# Editing a minibinder against a Geobacteraceae acylphosphatase

A phenylalanine at the end of a helix was the most distinctive residue of this site on a Geobacteraceae acylphosphatase, with side chains from two helices of the 70-residue minibinder gathered around it. All structures were computed, and each effect below is a prediction from the modelled interface, not a measurement.

Target sequence: MPISKRILVKGFVQGVSYRKQTEQVARRLNVKGWVRNVSDGSVEACFEGDEKAVNAVIAWCAFGPKKGRVDEVQILNTAFGSRFSDFSIREDRKAV

Starting binder: QEEEEEEEMRAYIKELIDFIPENDDYDDDDDDTEMMYKLLHQLMVEIQNNDDGIIRVPEEVREFKEKLLQ

Computed backbone of the complex, before any changes:
Amino acid sequence: MPISKRILVKGFVQGVSYRKQTEQVARRLNVKGWVRNVSDGSVEACFEGDEKAVNAVIAWCAFGPKKGRVDEVQILNTAFGSRFSDFSIREDRKAV
Amino acid sequence: QEEEEEEEMRAYIKELIDFIPENDDYDDDDDDTEMMYKLLHQLMVEIQNNDDGIIRVPEEVREFKEKLLQ
């Protein structure tokens, strides 16, 4: 069974190609889900796939683009993930 | 069993290093490639051991990226 994880990434992570590079990495490792900007400056993503592949994508998310700075990654281990057929960049979200 | 798991992790980290879009500048530098491997391996191990919670990115990652930017 694939796993699903949702993350919230904090730091200097918008305007540095974060979403584009996340999409490229996820597709390379056959990980489905989505990524989007949040109005508070953070990036939110959901990854679904093979456990090691998902964890590898998240490791890259913590490393981040060369021009960005990732301060922390909050990981939620979701018991039920949506079954995604692809990986997408989603519409920006309003912070709480 | 542990050996197979570690080998699979290494394979994913090699994929990340080969794919990272800004890695072109550092493909010829074995020291930078080795440091990227060590940092990504460290992060992946931490993520595997932390099913929910906050991962604070190590200062070494920021220092390495600053070095790459000069």

That residue was the target's Phe63. The binder's first two helices covered the helical face beside it, and a short binder strand paired with the target's sheet at Val73 and Ile75. Each round was compared with the working design, the best binder up to that point.

## Round 1: F19D, L40A, R62H

F19D, L40A and R62H decreased predicted affinity sharply and were discarded. Binder Phe19 had rested on the target's Gln24, Val25 and Arg28, whereas aspartate offered only a salt bridge to Arg28. Ala40 no longer reached target Phe63. The lost hydrophobic packing probably outweighed a new hydrogen bond from binder His62 to the backbone of target Val70.

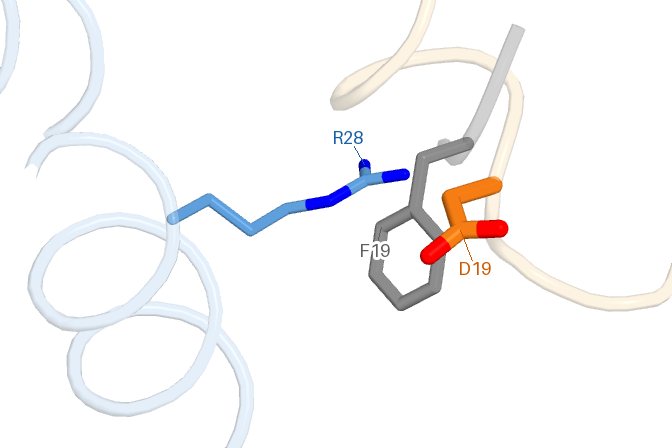
F19D beside Arg28, with the old binder laid onto the new pose, the old side chain gray, the new one orange and the target blue. Dashes in these pictures mark polar contacts in a single prediction; a bond that most other predictions lack is treated as absent in the text.

## Round 2: F19W, Q48T, L68V

With F19W, Q48T and L68V, predicted affinity was essentially unchanged, so the starting binder stayed. Tryptophan kept the phenylalanine's contacts in the first helix and added the target's Gln21 and Trp60, suggesting room for a larger ring. Binder Thr48 hydrogen-bonded to target Asn55, while Val68 fell short of target Lys66.

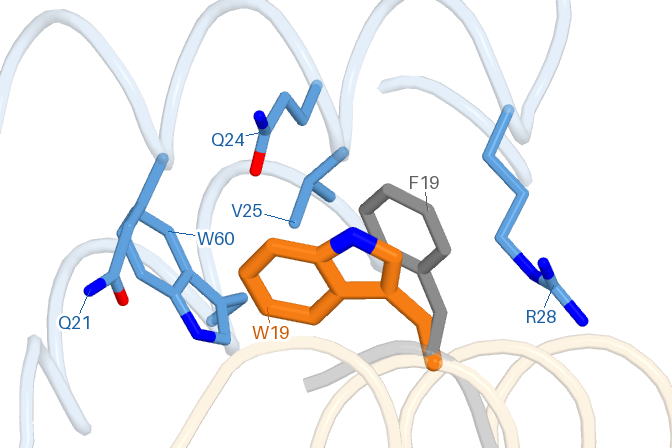
F19W with target Gln21, Gln24, Val25, Arg28 and Trp60.

## Round 3: L16F, L43A, R56K

The binder carrying L16F, L43A and R56K was predicted to bind far worse and was dropped. Its Phe16 added contacts with target Val25 and Leu29, and Lys56 preserved the salt bridge to target Glu72. Shortening Leu43 in the second helix, however, gave up the target's Ala62 and Phe63. That gap was a plausible cause, though crowding by the new ring could not be excluded.

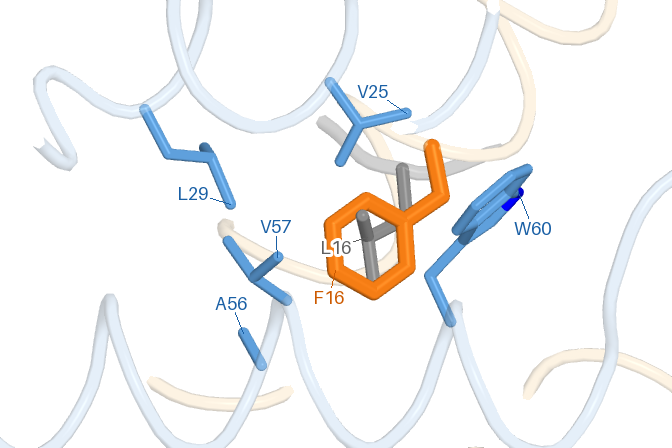
L16F with target Val25, Leu29, Ala56, Val57 and Trp60.

## Round 4: E5D, P21I

E5D and P21I increased predicted affinity, and both entered the working design. Binder Asp5 kept the salt bridge to target Lys52, while Ile21 lost the proline's contact with target Gln21. Nearby, binder Phe19 gained the target's Gln21 and Trp60, and Ile20 reached Phe63. Removing a proline may have let the end of the first helix settle more closely.

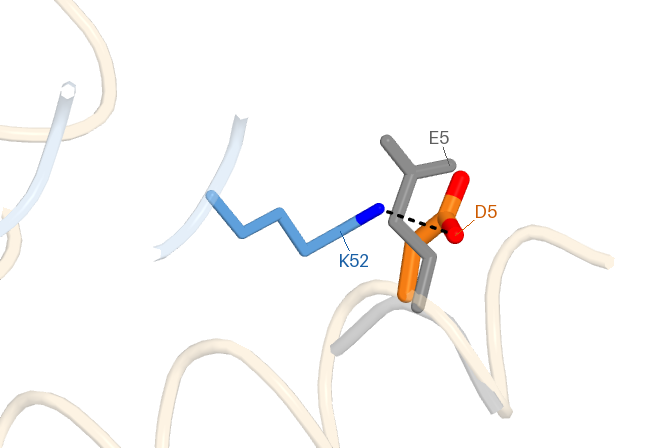
E5D beside target Lys52.

## Round 5: Y12V, E22D, M44W

After Y12V, E22D and M44W, predicted affinity was lower, and none was kept. Binder Tyr12 had spanned the target's Leu29, Lys52, Ala53 and Ala56 and hydrogen-bonded to Asp50. Valine reached only Leu29 and Ala56. Binder Asp22 also lost the salt bridge to target Arg28. Trp44 added a hydrogen bond to the target's Lys52 backbone, apparently too little to compensate.

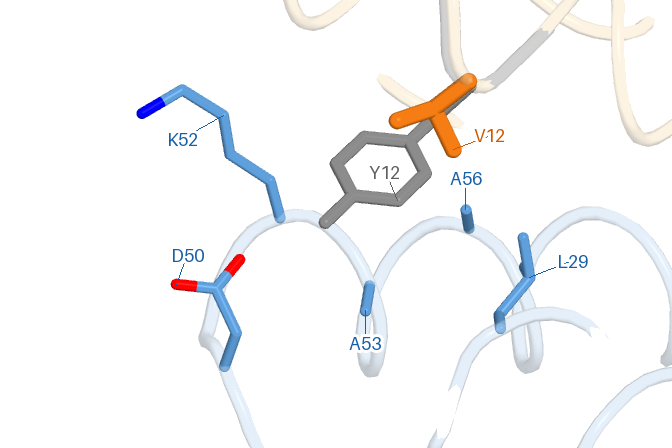
Y12V with target Leu29, Asp50, Lys52, Ala53 and Ala56.

## Round 6: E15D, D24T

E15D and D24T were expected to leave affinity about where it was, and were not adopted. The shorter acid at binder position 15 still paired with target Arg28. Thr24, at the end of the first helix, lost hydrogen bonds to target Gln21 and the Lys66 backbone, with no evident net cost.

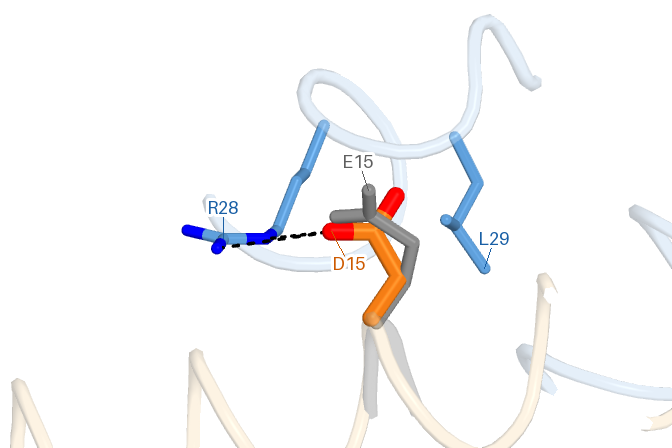
E15D beside target Arg28 and Leu29.

## Round 7: Y12V, I47W, D52L

Combining Y12V, I47W and D52L was expected to reduce affinity, so the working design stood. Binder Trp47 lay between the target's helix and sheet, adding Val73 and a hydrogen bond to the Ile58 backbone. Leu52 settled against target Leu76. Valine again covered less than binder Tyr12 had, making it a suspect in both rounds, although it was never tested alone.

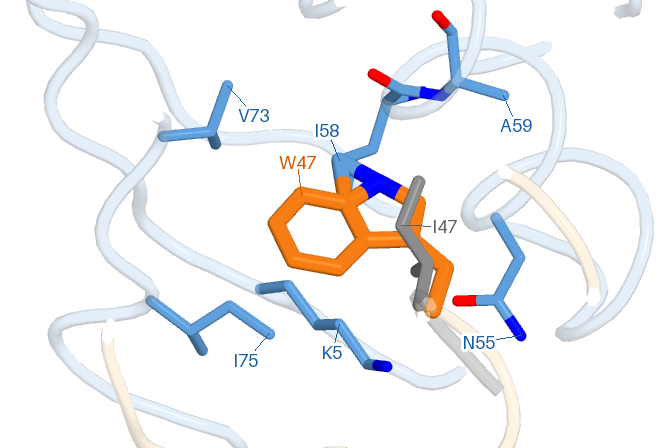
I47W with target Lys5, Asn55, Ile58, Ala59, Val73 and Ile75.

## Round 8: N23A, I54T, R62H

N23A, I54T and R62H gave higher predicted affinity, and all three were carried forward. Binder Ala23 only grazed the target, as asparagine had. Thr54 kept its contacts with target Glu72 and Gln74, polar neighbours that suit a strand-favoring threonine.

In the binder's third helix, His62 hydrogen-bonded to the target's Val70 backbone, and Glu59 gained a salt bridge to target Arg69. Removing an arginine beside Arg69 may have eased repulsion. The same contacts had appeared in round 1, where the accompanying edits could have masked any benefit.

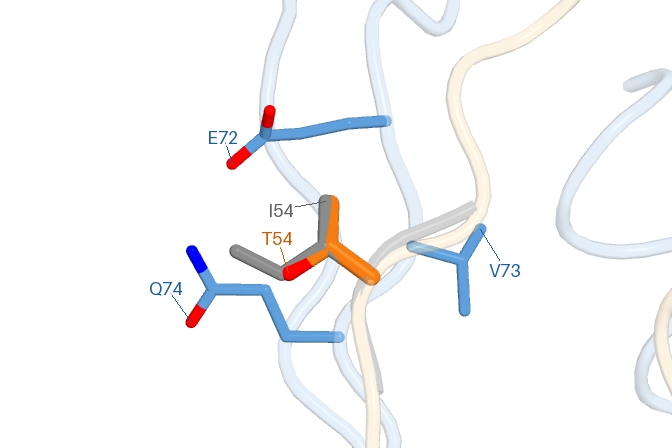
I54T with target Glu72, Val73 and Gln74.

## Round 9: E15K, A23I, V57F

Predicted affinity decreased with E15K, A23I and V57F, which were set aside. Binder Lys15 replaced the salt bridge to target Arg28 with a like charge. Phe57, just past the binder's strand, lost the backbone hydrogen bond to target Asp71, perhaps because its bulk displaced the chain. Either loss could have outweighed Ile23's closer contact with target Gln21.

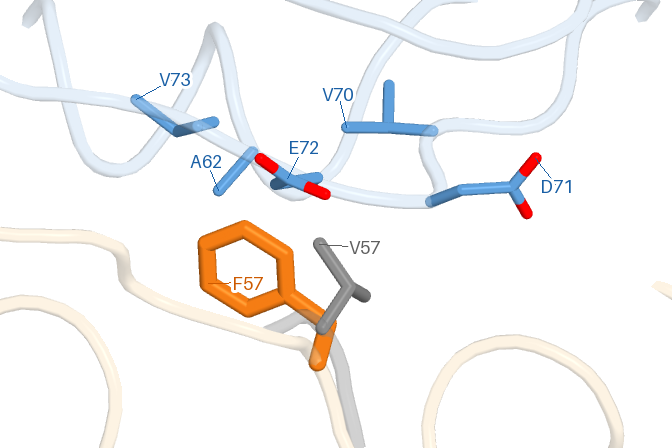
V57F with target Ala62, Val70, Asp71, Glu72 and Val73.

## Round 10: D5W, Y12M, Q48Y

The D5W, Y12M and Q48Y variant was predicted to bind worse and went no further. Binder Met12 matched the tyrosine's packing but lacked its hydrogen bond to target Asp50. Trp5 gave up the salt bridge to target Lys52, and Tyr48 hardly engaged the target. Polar interactions had been lost with little in return, which may explain the decline.

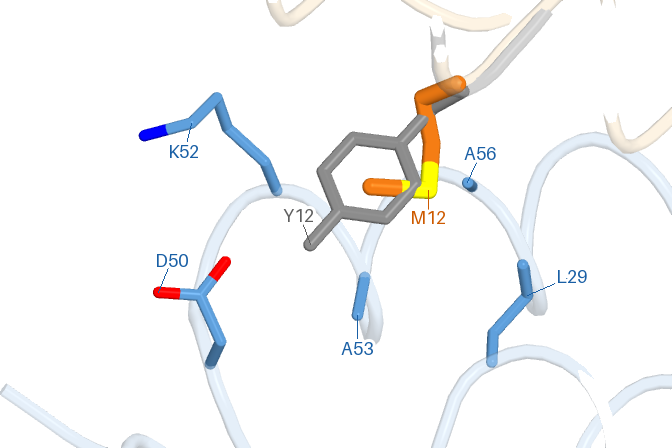
Y12M with target Leu29, Asp50, Lys52, Ala53 and Ala56.

## Round 11: D24N, D51K, I55L

D24N, D51K and I55L were expected to enhance affinity and joined the working design. Binder Asn24 retained hydrogen bonds to target Gln21 and the Lys66 backbone, and Leu55 stayed paired with target Val73. In the loop before the binder's strand, the backbone bond from position 51 moved from target Thr78 to Asn77, while Asp52 gained contacts with target Leu76 and Asn77. A better-seated loop was one possible explanation.

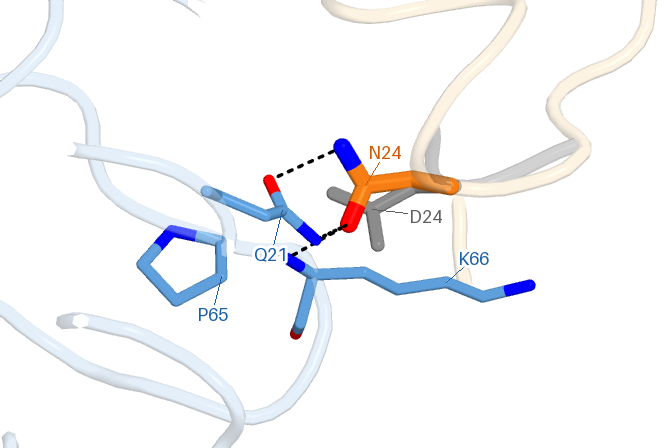
D24N with target Gln21, Pro65 and Lys66.

## Round 12: N24D, M36Y, K51S

N24D, M36Y and K51S lowered predicted affinity and were rejected. Restoring binder Asp24 kept the hydrogen bond to target Gln21 but lost the one to the Lys66 backbone. Tyr36 touched target Phe63, as methionine had. With Ser51, both that residue and binder Asp52 lost their hydrogen bonds to target Asn77, again hinting that this loop mattered.

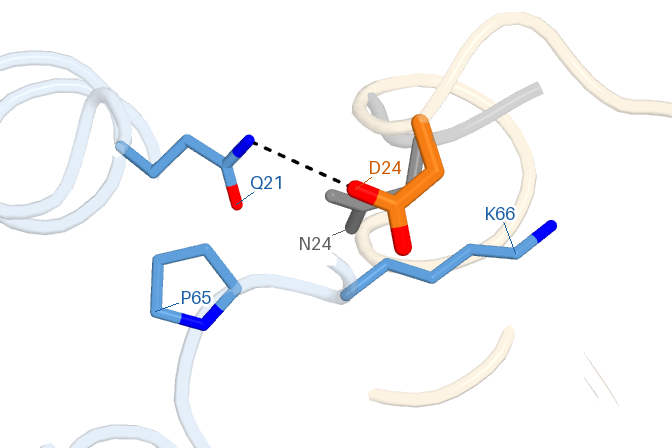
N24D with target Gln21, Pro65 and Lys66.

## Round 13: Y12L, G53K

Y12L with G53K made no real difference to predicted affinity, and neither was retained. Binder Leu12 reached the target's Leu29, Lys52 and Ala56 without bonding to Asp50. That hydrogen bond therefore looked dispensable, unless binder Lys53 compensated through its added packing against target Ile75.

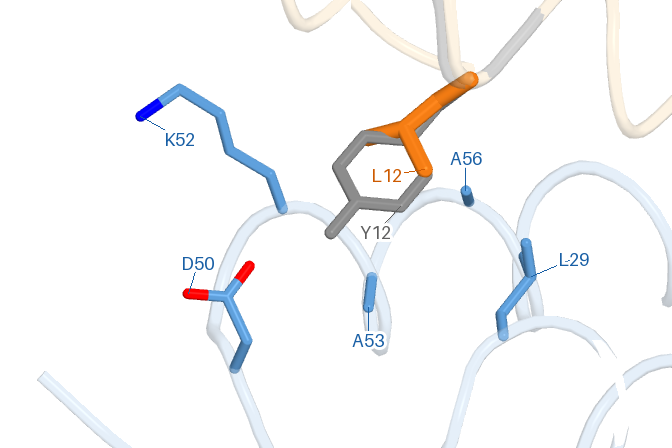
Y12L with target Leu29, Asp50, Lys52, Ala53 and Ala56.

## Round 14: N24W, K51T

With N24W and K51T, the binder was predicted to bind worse, leaving the working design in place. Its Thr51 kept the backbone bond to target Asn77. Trp24 traded the asparagine's hydrogen bonds for packing against the target's Phe63, Pro65 and Lys66, while binder Tyr26 lost Lys66. The large ring may have disturbed its neighbours along this target loop.

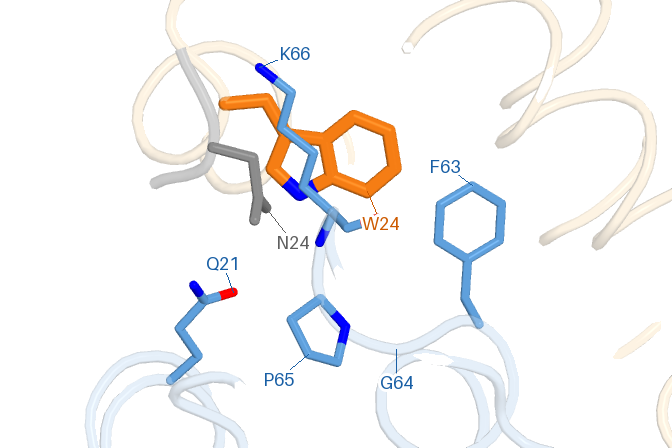
N24W with target Gln21, Phe63, Gly64, Pro65 and Lys66.

## Round 15: F19N, N24Q, R56N

F19N, N24Q and R56N produced a large decrease in predicted affinity and were abandoned. Binder Gln24 maintained the hydrogen bonds at its position, but Asn56 lost the salt bridge to target Glu72. Asn19 touched only target Arg28, giving up Gln21, Gln24, Val25 and Trp60. As in round 1, a steep fall accompanied a small polar residue here, suggesting that the ring was important.

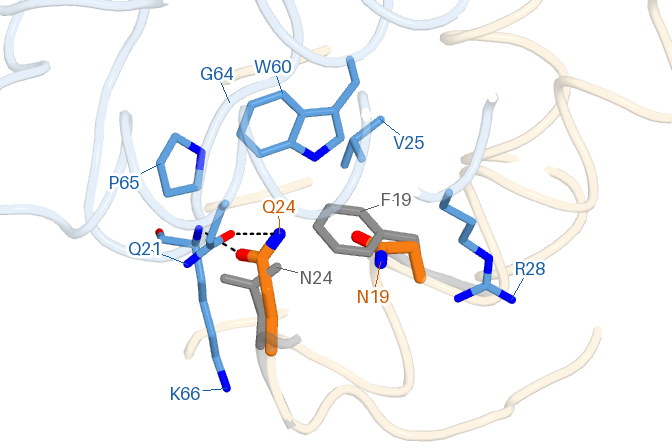
N24Q and F19N with target Gln21, Val25, Arg28, Trp60, Gly64, Pro65 and Lys66.

## Round 16: L43M, G53K

L43M and G53K left predicted affinity about level and were not taken up. Binder Met43 kept target Ala62 and exchanged Ala59 for Phe63, so a long hydrophobic side chain seemed an adequate substitute for leucine. Binder Lys53 again leaned on target Ile75 without disrupting the strand pairing.

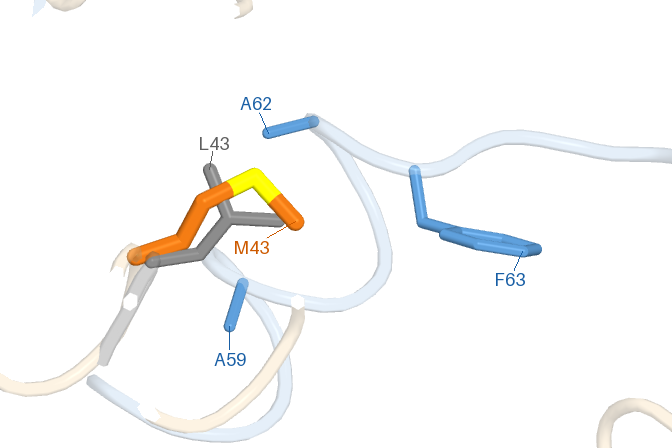
L43M with target Ala59, Ala62 and Phe63.

## What the predictions favor

The best design came from round 11 and carried E5D, P21I, N23A, D24N, D51K, I54T, I55L and R62H. It had a confidently modelled interface and was predicted to bind far better than the start.

Final binder: QEEEDEEEMRAYIKELIDFIIEANDYDDDDDDTEMMYKLLHQLMVEIQNNKDGTLRVPEEVHEFKEKLLQ

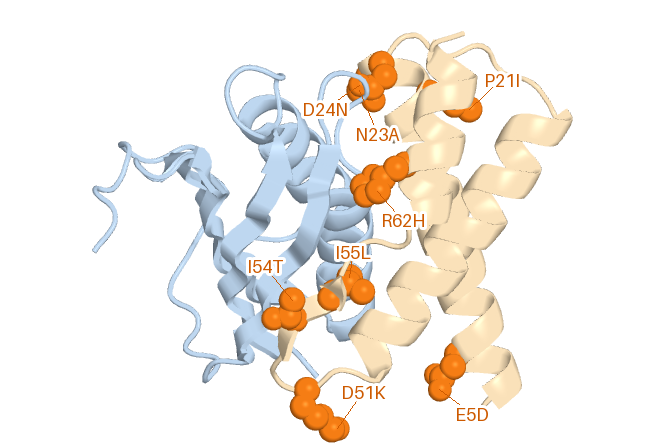
The final complex, with the target pale blue, the binder pale orange and side chains that differ from the start as orange spheres.

Because edits always came in groups, preferences at single positions remain inferences. The predictions favored a hydrophobic centre, with an aromatic ring at binder position 19 over target Val25 and Trp60. Substantial nonpolar side chains at binder positions 20, 36, 40 and 43 covered the target's Ala59 to Phe63 stretch. Tyrosine or leucine at position 12 suited target Leu29 and Ala56.

Around that centre, they favored binder acids at 5 facing target Lys52 and at 15 and 22 facing Arg28, plus a basic residue at 56 facing Glu72. Binder Asn24 and His62 supplied hydrogen bonds to the target backbone. Binder residues 51 to 57 ran along the target's sheet edge, held largely by backbone bonds.

The changes to avoid, by these predictions, were small polar residues at binder position 19, alanine at 40 or 43, valine at 12, bulky rings at 24 or 57, and a positive charge facing target Arg28.